# Side-chain replacements in a minibinder against a Bacteroidota polyketide cyclase/dehydrase

A phenylalanine in a loop, flanked by a lysine and a leucine, marks the largely hydrophobic site on this polyketide cyclase/dehydrase from Bacteroidota. A 73-residue minibinder meets the site with helices 1, 3 and 4 and the loop leading into helix 4.

Target sequence: MKQYHTSVTINGTLNEVWRELTNFKSYPAWNPIVGKLEGELKEGKKISTYIVPLNNTFYPVLLRYHENRELLWQGVLGAKFLLAAKHYYRLKAVTATQTELEHGEYFTGVIAYFLPKGFVKKMELAFEQHNILLKSNIENSR

Starting binder: GKLTKEILLALADIIFNPDKVQVIKDFTKRMGMSPQEFLSLVEKLHAKYGDPKDEDDVDFLNLIRQLVKEVEQ

Here is the predicted structure of the unmutated complex.
Amino acid sequence: MKQYHTSVTINGTLNEVWRELTNFKSYPAWNPIVGKLEGELKEGKKISTYIVPLNNTFYPVLLRYHENRELLWQGVLGAKFLLAAKHYYRLKAVTATQTELEHGEYFTGVIAYFLPKGFVKKMELAFEQHNILLKSNIENSR
Amino acid sequence: GKLTKEILLALADIIFNPDKVQVIKDFTKRMGMSPQEFLSLVEKLHAKYGDPKDEDDVDFLNLIRQLVKEVEQ
């Protein structure tokens, strides 16, 4: 199963990180990876997300929503039996003012085994950059 | 099998390539099959591994049908 997992520690509270992470309207101003993000944060609902490195818009469904803790989306690439991507954000308090973000994605379906390693690595590097910029955006607004 | 692997690789190319019509054209020429034979093989894969009630599966099959029509034009 192809997957990637990244993490970053942010000097901010759970609420501060969550608020910025879910502030969809701000994304075009700071996020060079997720260029546009629109929709309702409700389990079972789709959002619209423009992924700059892929030059494509996806409509993943929110599978799991736990405020201040977890977001899990499922995007279908082609058809579910062929390829689906499960994209997660998880927050954990390290201290009262320091939050760890875990951010990753895993792929399912019959095509997942054949995904090029270069594609998975490209996405991993893009979302590492996303994490760094999210961190900077939160920390510099203090 | 080997043919199944080739179809899966072509479907991956379709998923990730913006010029999806060209992907099908190149694949069918390389494999010596018609666009309709390609569609039939994709439908067989879905029959084996997919869910006929899944809206994303149905939408994907309809996309392939549309692309095959475009290739045949």

All structures and binding changes described here are computational predictions, not experimental observations. Each mutant is built on and compared with the baseline, the best design up to that point. Target residues are identified as such, and all others belong to the binder.

(1) With leucine 11 changed to lysine and phenylalanine 60 to valine, the target is predicted to be engaged less well than by the starting design. Leu11 in helix 1 originally rests on target Leu82, while Phe60 in helix 4 covers target Gly78, Ala79 and Leu82. The mutant has no reliable pose, but adding charge and removing bulk plausibly both suit this nonpolar patch poorly. Neither replacement is kept.

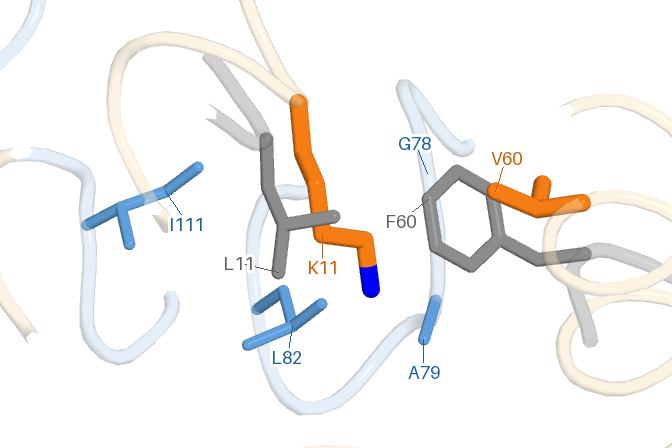
Leucine 11 to lysine and phenylalanine 60 to valine near target Gly78, Ala79 and Leu82, with old side chains gray, new ones orange and target residues blue. Only one of the repeated predictions is pictured each time, with dashes for its possible hydrogen bonds; a bond that most other predictions lack is treated as absent in the text.

(2) For aspartate 54 to tyrosine with aspartate 56 to tryptophan, predicted affinity worsens. In the baseline, Asp54 in the loop forms a salt bridge with target Lys80, and Asp56 in helix 4 touches target Val76. A neutral ring cannot supply that charge pairing, although where either new ring sits is uncertain. The starting design remains the baseline.

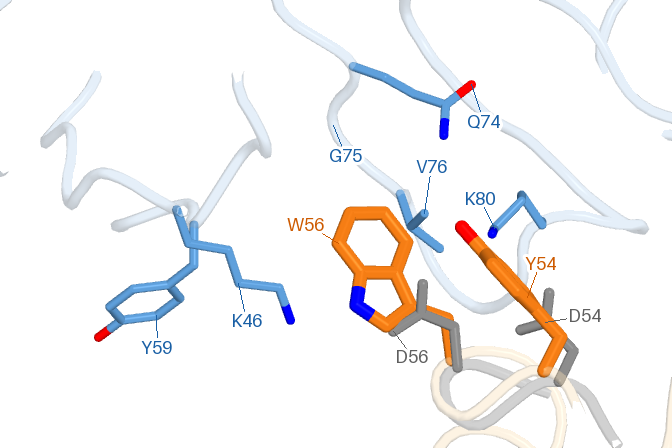
Aspartate 54 to tyrosine and aspartate 56 to tryptophan, overlaid on the baseline pose near target Lys46, Val76 and Lys80.

(3) Modelling places aspartate 57 to leucine with isoleucine 64 to valine far above the baseline. Asp57 in helix 4 hydrogen-bonds to the backbone of target Lys80 and touches target Phe81, whereas Leu57 lies against target Ala79 and Phe81. Asp54 now takes up a hydrogen bond to that backbone in place of its salt bridge, while Tyr49 leaves target Val110 and Phe60 leaves target Ala79. Position 64 makes no lasting target contact in either form. Sparing a charge from burial against nonpolar residues is a likely explanation, though the replacements are not tested separately. Both are carried forward.

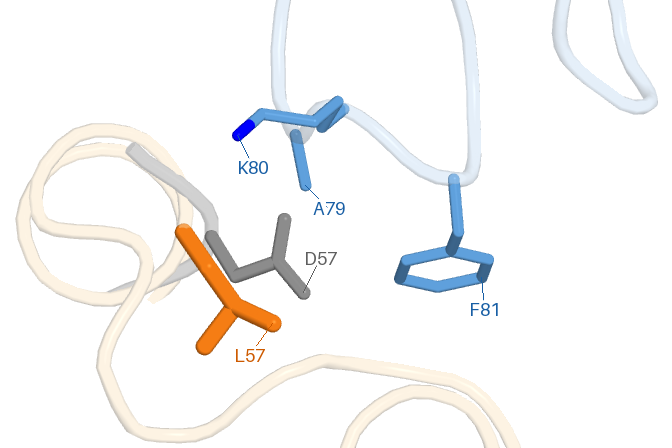
Aspartate 57 to leucine beside target Ala79, Lys80 and Phe81.

(4) If aspartate 54 is changed to glutamate and aspartate 56 to serine, binding is predicted to go up. Glu54 keeps both the packing and the backbone hydrogen bond with target Lys80. Ser56 stays on target Val76 but lacks the salt bridge that Asp56 makes with target Lys46 in the baseline. These contacts do not explain the gain, and neither replacement can be credited alone. The pair enters the baseline.

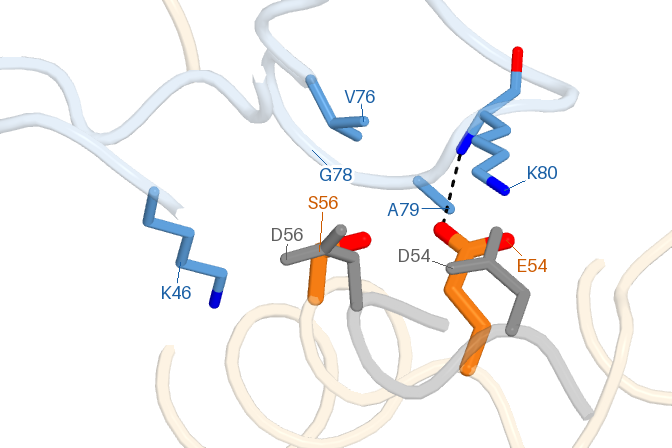
Aspartate 54 to glutamate and aspartate 56 to serine with target Lys46, Val76 and Lys80.

(5) Computed binding for glutamate 55 to threonine with serine 56 to histidine trails the baseline by a wide margin. Glu55, at the start of helix 4, pairs with target Lys46 in the baseline, and Ser56 touches target Val76. The mutant cannot be placed with confidence, so loss of the salt bridge is only a possible cause. Both replacements are dropped.

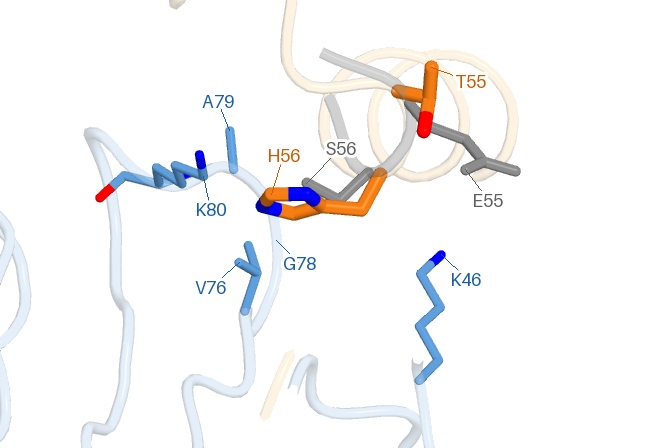
Glutamate 55 to threonine and serine 56 to histidine, overlaid on the baseline pose near target Lys46 and Val76.

(6) For glutamate 54 to aspartate with leucine 57 to arginine, binding is expected to be weaker than the baseline's. Asp54 retains the backbone hydrogen bond to target Lys80 and Arg57 still meets target Ala79, but Ile15 loses target Gly78. A charge at position 57 may again be unfavorable, and the shorter acid at 54 may contribute. The baseline stands.

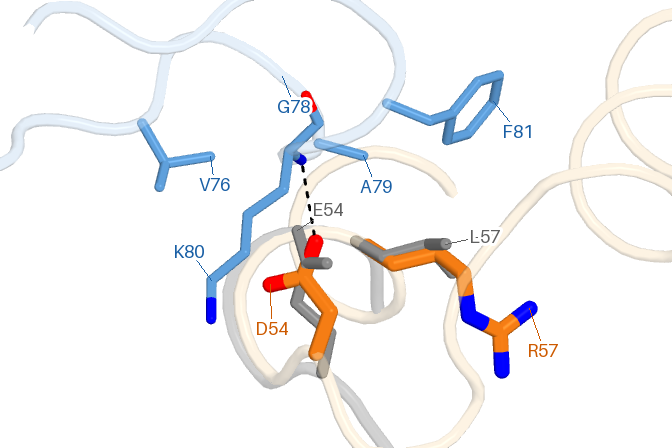
Glutamate 54 to aspartate and leucine 57 to arginine beside target Ala79, Lys80 and Phe81.

(7) With glutamate 55 changed to tryptophan, modelled engagement of the target is far poorer than the baseline's. No dependable pose emerges, but this single replacement removes the carboxylate that pairs with target Lys46. Together with mutant 5, it suggests that the charge matters, though the bulk of tryptophan may add to the cost. Glu55 stays.

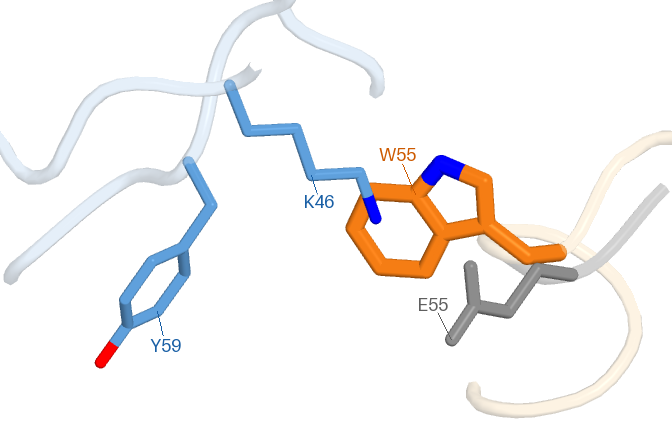
Glutamate 55 to tryptophan, overlaid on the baseline pose near target Lys46 and Tyr59.

(8) For histidine 46 to arginine with glutamate 54 to aspartate, predicted affinity falls sharply. In the baseline, His46 in helix 3 lies against target Phe81, and Glu54 holds the backbone of target Lys80. A long cationic side chain may fit the aromatic surface less well than a compact ring, but the mutant's geometry is unresolved and the two effects cannot be separated. Neither replacement is retained.

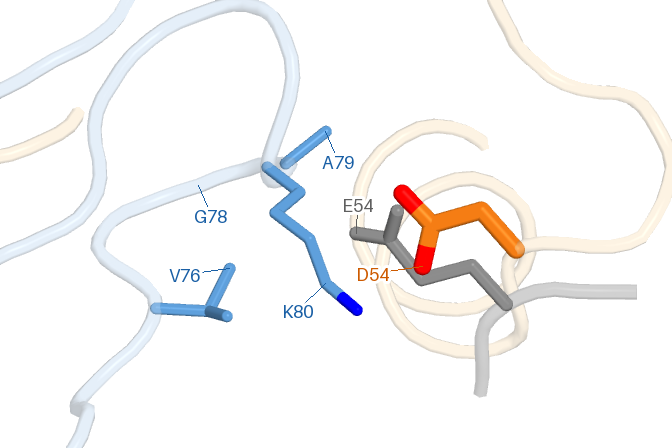
Glutamate 54 to aspartate near target Val76, Gly78, Ala79 and Lys80.

(9) The calculation puts phenylalanine 60 to leucine far below the baseline. Phe60 spans target Gly78 and Leu82, while the contacts of Leu60 cannot be assigned. Glycine leaves its backbone accessible to a flat ring, so shape and size probably matter here as well as hydrophobicity. Phe60 is kept.

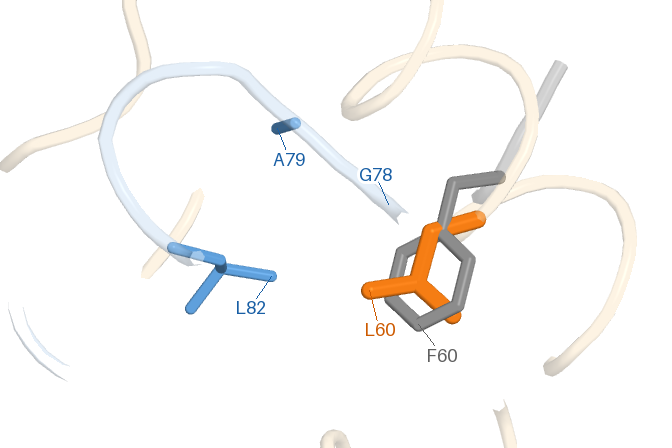
Phenylalanine 60 to leucine, overlaid on the baseline pose near target Gly78, Ala79 and Leu82.

(10) If histidine 46 is changed to valine and serine 56 to tyrosine, binding is expected to go down. Val46 only grazes target Phe81, on which His46 rests. Tyr56 keeps target Val76 and reaches target Lys46 and Tyr59, hydrogen-bonding to the latter's backbone. Elsewhere, Glu54 gains target Ala79 and Leu8 loses target Phe114. The additions apparently fail to offset thinner coverage of the target's aromatic rings, and the mutant is set aside.

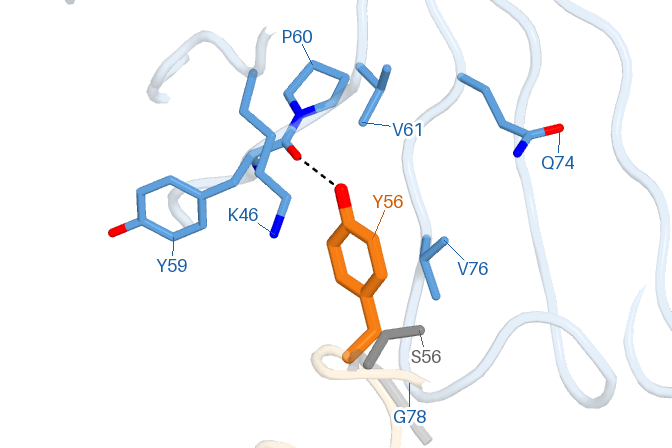
Serine 56 to tyrosine among target Lys46, Tyr59 and Val76.

(11) Predicted binding for leucine 8 to phenylalanine with phenylalanine 60 to leucine lags far behind the baseline. Leu8 in helix 1 ordinarily contacts target Val110 and Phe114, and Phe60 covers target Gly78 and Leu82. The mutant's placement is uncertain. Leu60 is already very costly alone, so the result shows only that a ring at position 8 does not rescue it. The baseline is unchanged.

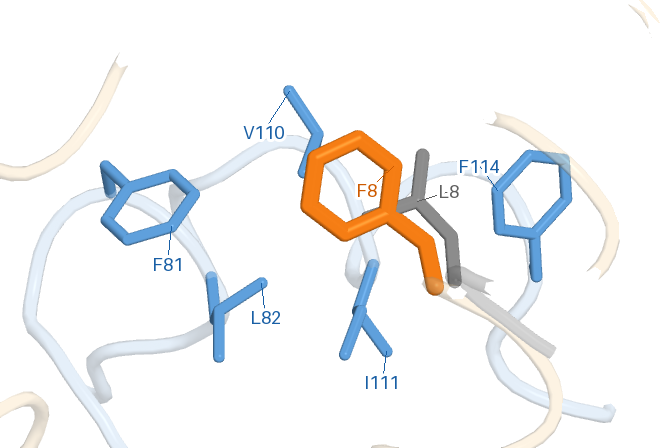
Leucine 8 to phenylalanine, overlaid on the baseline pose near target Val110, Ile111 and Phe114.

(12) For leucine 45 to serine with phenylalanine 60 to tyrosine, we expect much weaker binding than the baseline's. Leu45 in helix 3 helps cover target Phe81, a role poorly suited to small, polar serine. Tyrosine preserves the ring at 60 but could bring a hydroxyl near target Gly78 and Leu82. Without a trustworthy pose, either explanation remains open. Both replacements are discarded.

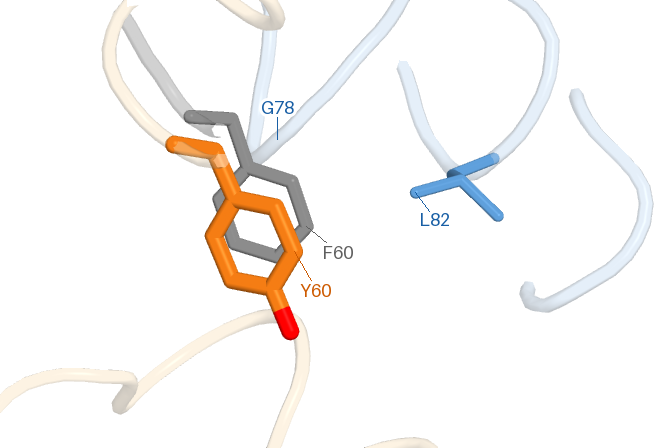
Phenylalanine 60 to tyrosine, overlaid on the baseline pose near target Gly78 and Leu82.

(13) With alanine 12 changed to arginine, the target is predicted to be engaged far better than by the baseline. Ala12 in helix 1 reaches only target Ile111. Arg12 keeps that contact, extends to target Phe114 and Pro116, and hydrogen-bonds to the backbone of target Phe114. Phe16 also gains target Pro116. Arginine probably suits this spot because its long aliphatic stem can lie along nonpolar side chains while its tip donates a hydrogen bond. Arg12 joins the baseline.

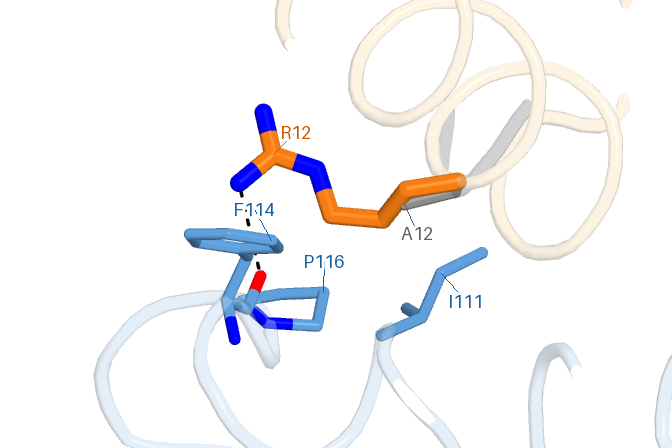
Alanine 12 to arginine beside target Ile111, Phe114 and Pro116.

(14) For phenylalanine 16 to leucine with phenylalanine 60 to histidine, computed affinity declines. Phe16 in helix 1 contacts target Leu83, Leu115, Pro116 and Phe119, of which Leu16 retains only Pro116 and Phe119. His60 stays on target Gly78 but gives up target Leu82, and Ile15 loses target Gly78. Both smaller side chains appear to leave hydrophobic surface uncovered, and neither is adopted.

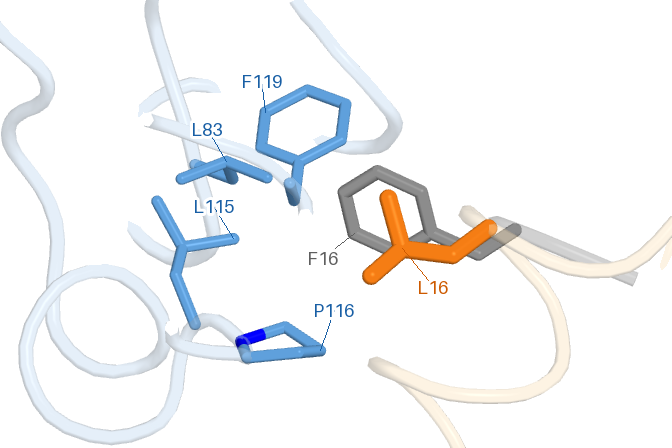
Phenylalanine 16 to leucine among target Leu83, Leu115, Pro116 and Phe119.

(15) The prediction ranks isoleucine 15 to valine with phenylalanine 16 to isoleucine far below the baseline. Val15 keeps target Leu77 but no longer reaches target Gly78. Ile16, like Leu16, holds target Pro116 and Phe119 while losing target Leu83 and Leu115. Shortening these neighbors probably loosens the fit of helix 1, though their individual shares are unknown. Ile15 and Phe16 remain.

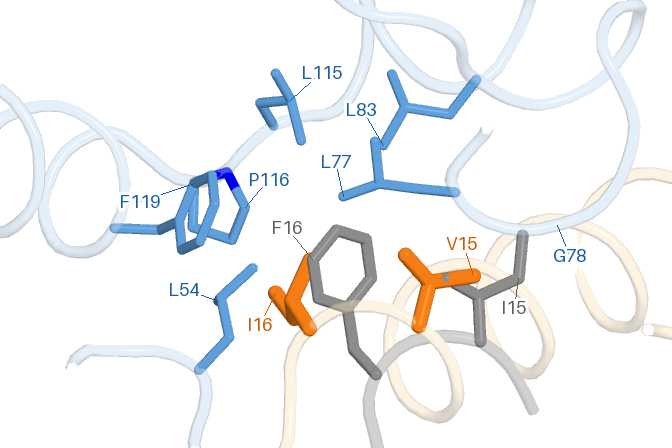
Isoleucine 15 to valine and phenylalanine 16 to isoleucine near target Leu77, Gly78, Leu83, Leu115 and Phe119.

(16) If phenylalanine 60 is changed to asparagine, modelled binding drops steeply. The mutant yields no convincing bound arrangement. A small polar amide is presumably a poor substitute for the ring over target Gly78 and Leu82, consistent with the preference for a broad nonpolar face inferred from mutant 9. The replacement is not kept.

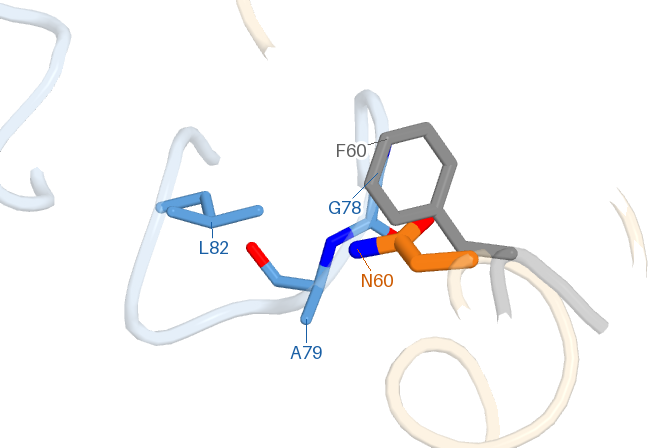
Phenylalanine 60 to asparagine, overlaid on the baseline pose near target Gly78, Ala79 and Leu82.

(17) Predicted binding for histidine 46 to tryptophan with glutamate 54 to aspartate falls short of the baseline. Trp46 keeps target Phe81 and adds target Leu82, while Asp54 preserves the interactions with target Lys80. Leu57 gains contact with target Phe81 as Leu45 loses it. The larger ring may disturb local packing, but the contacts give no clear cause and the shorter acid could also be responsible. The baseline is retained.

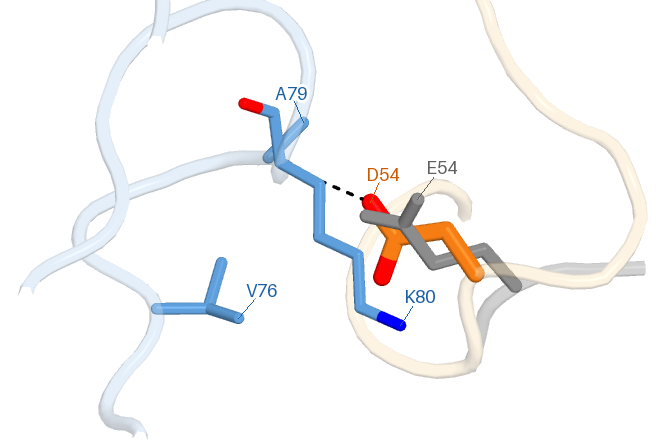
Glutamate 54 to aspartate beside target Val76, Ala79 and Lys80.

The best design overall is mutant 13, which differs from the start by Arg12, Glu54, Ser56, Leu57 and Val64. It is predicted to bind far better than the starting design, and its interface is modelled with confidence.

Final binder: GKLTKEILLALRDIIFNPDKVQVIKDFTKRMGMSPQEFLSLVEKLHAKYGDPKEESLVDFLNLVRQLVKEVEQ

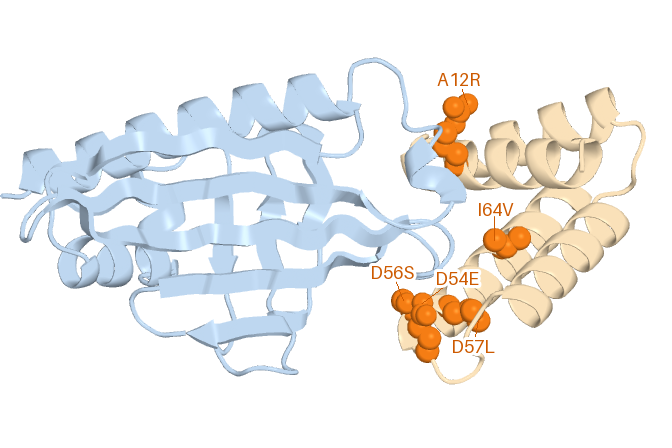
The whole final complex, with the target pale blue, the binder pale orange and side chains that differ from the start as orange spheres.

The predictions favor a binder that covers the target's nonpolar surface closely. Phenylalanine is preferred at position 60, over target Gly78 and Leu82, and arginine at 12, along target Ile111, Phe114 and Pro116. Glutamate at 55 supplies the partner for target Lys46. Single replacements support each of these choices.

Paired replacements, which are less conclusive, favor phenylalanine at 16 to reach target Leu83 and Leu115, isoleucine at 15, and leucine at 11 and 57. They also favor Leu45 and His46, which join Tyr49 around target Phe81, and the combination of Glu54 on the backbone of target Lys80 with a small serine at 56.

The predictions argue against smaller or more polar residues at 60 and loss of the acid at 55, and more tentatively against charge at 57, rings at 56 and shorter side chains at 15 and 16. Bulky replacements that add contacts are not favored when existing packing around target Phe81 is given up alongside them.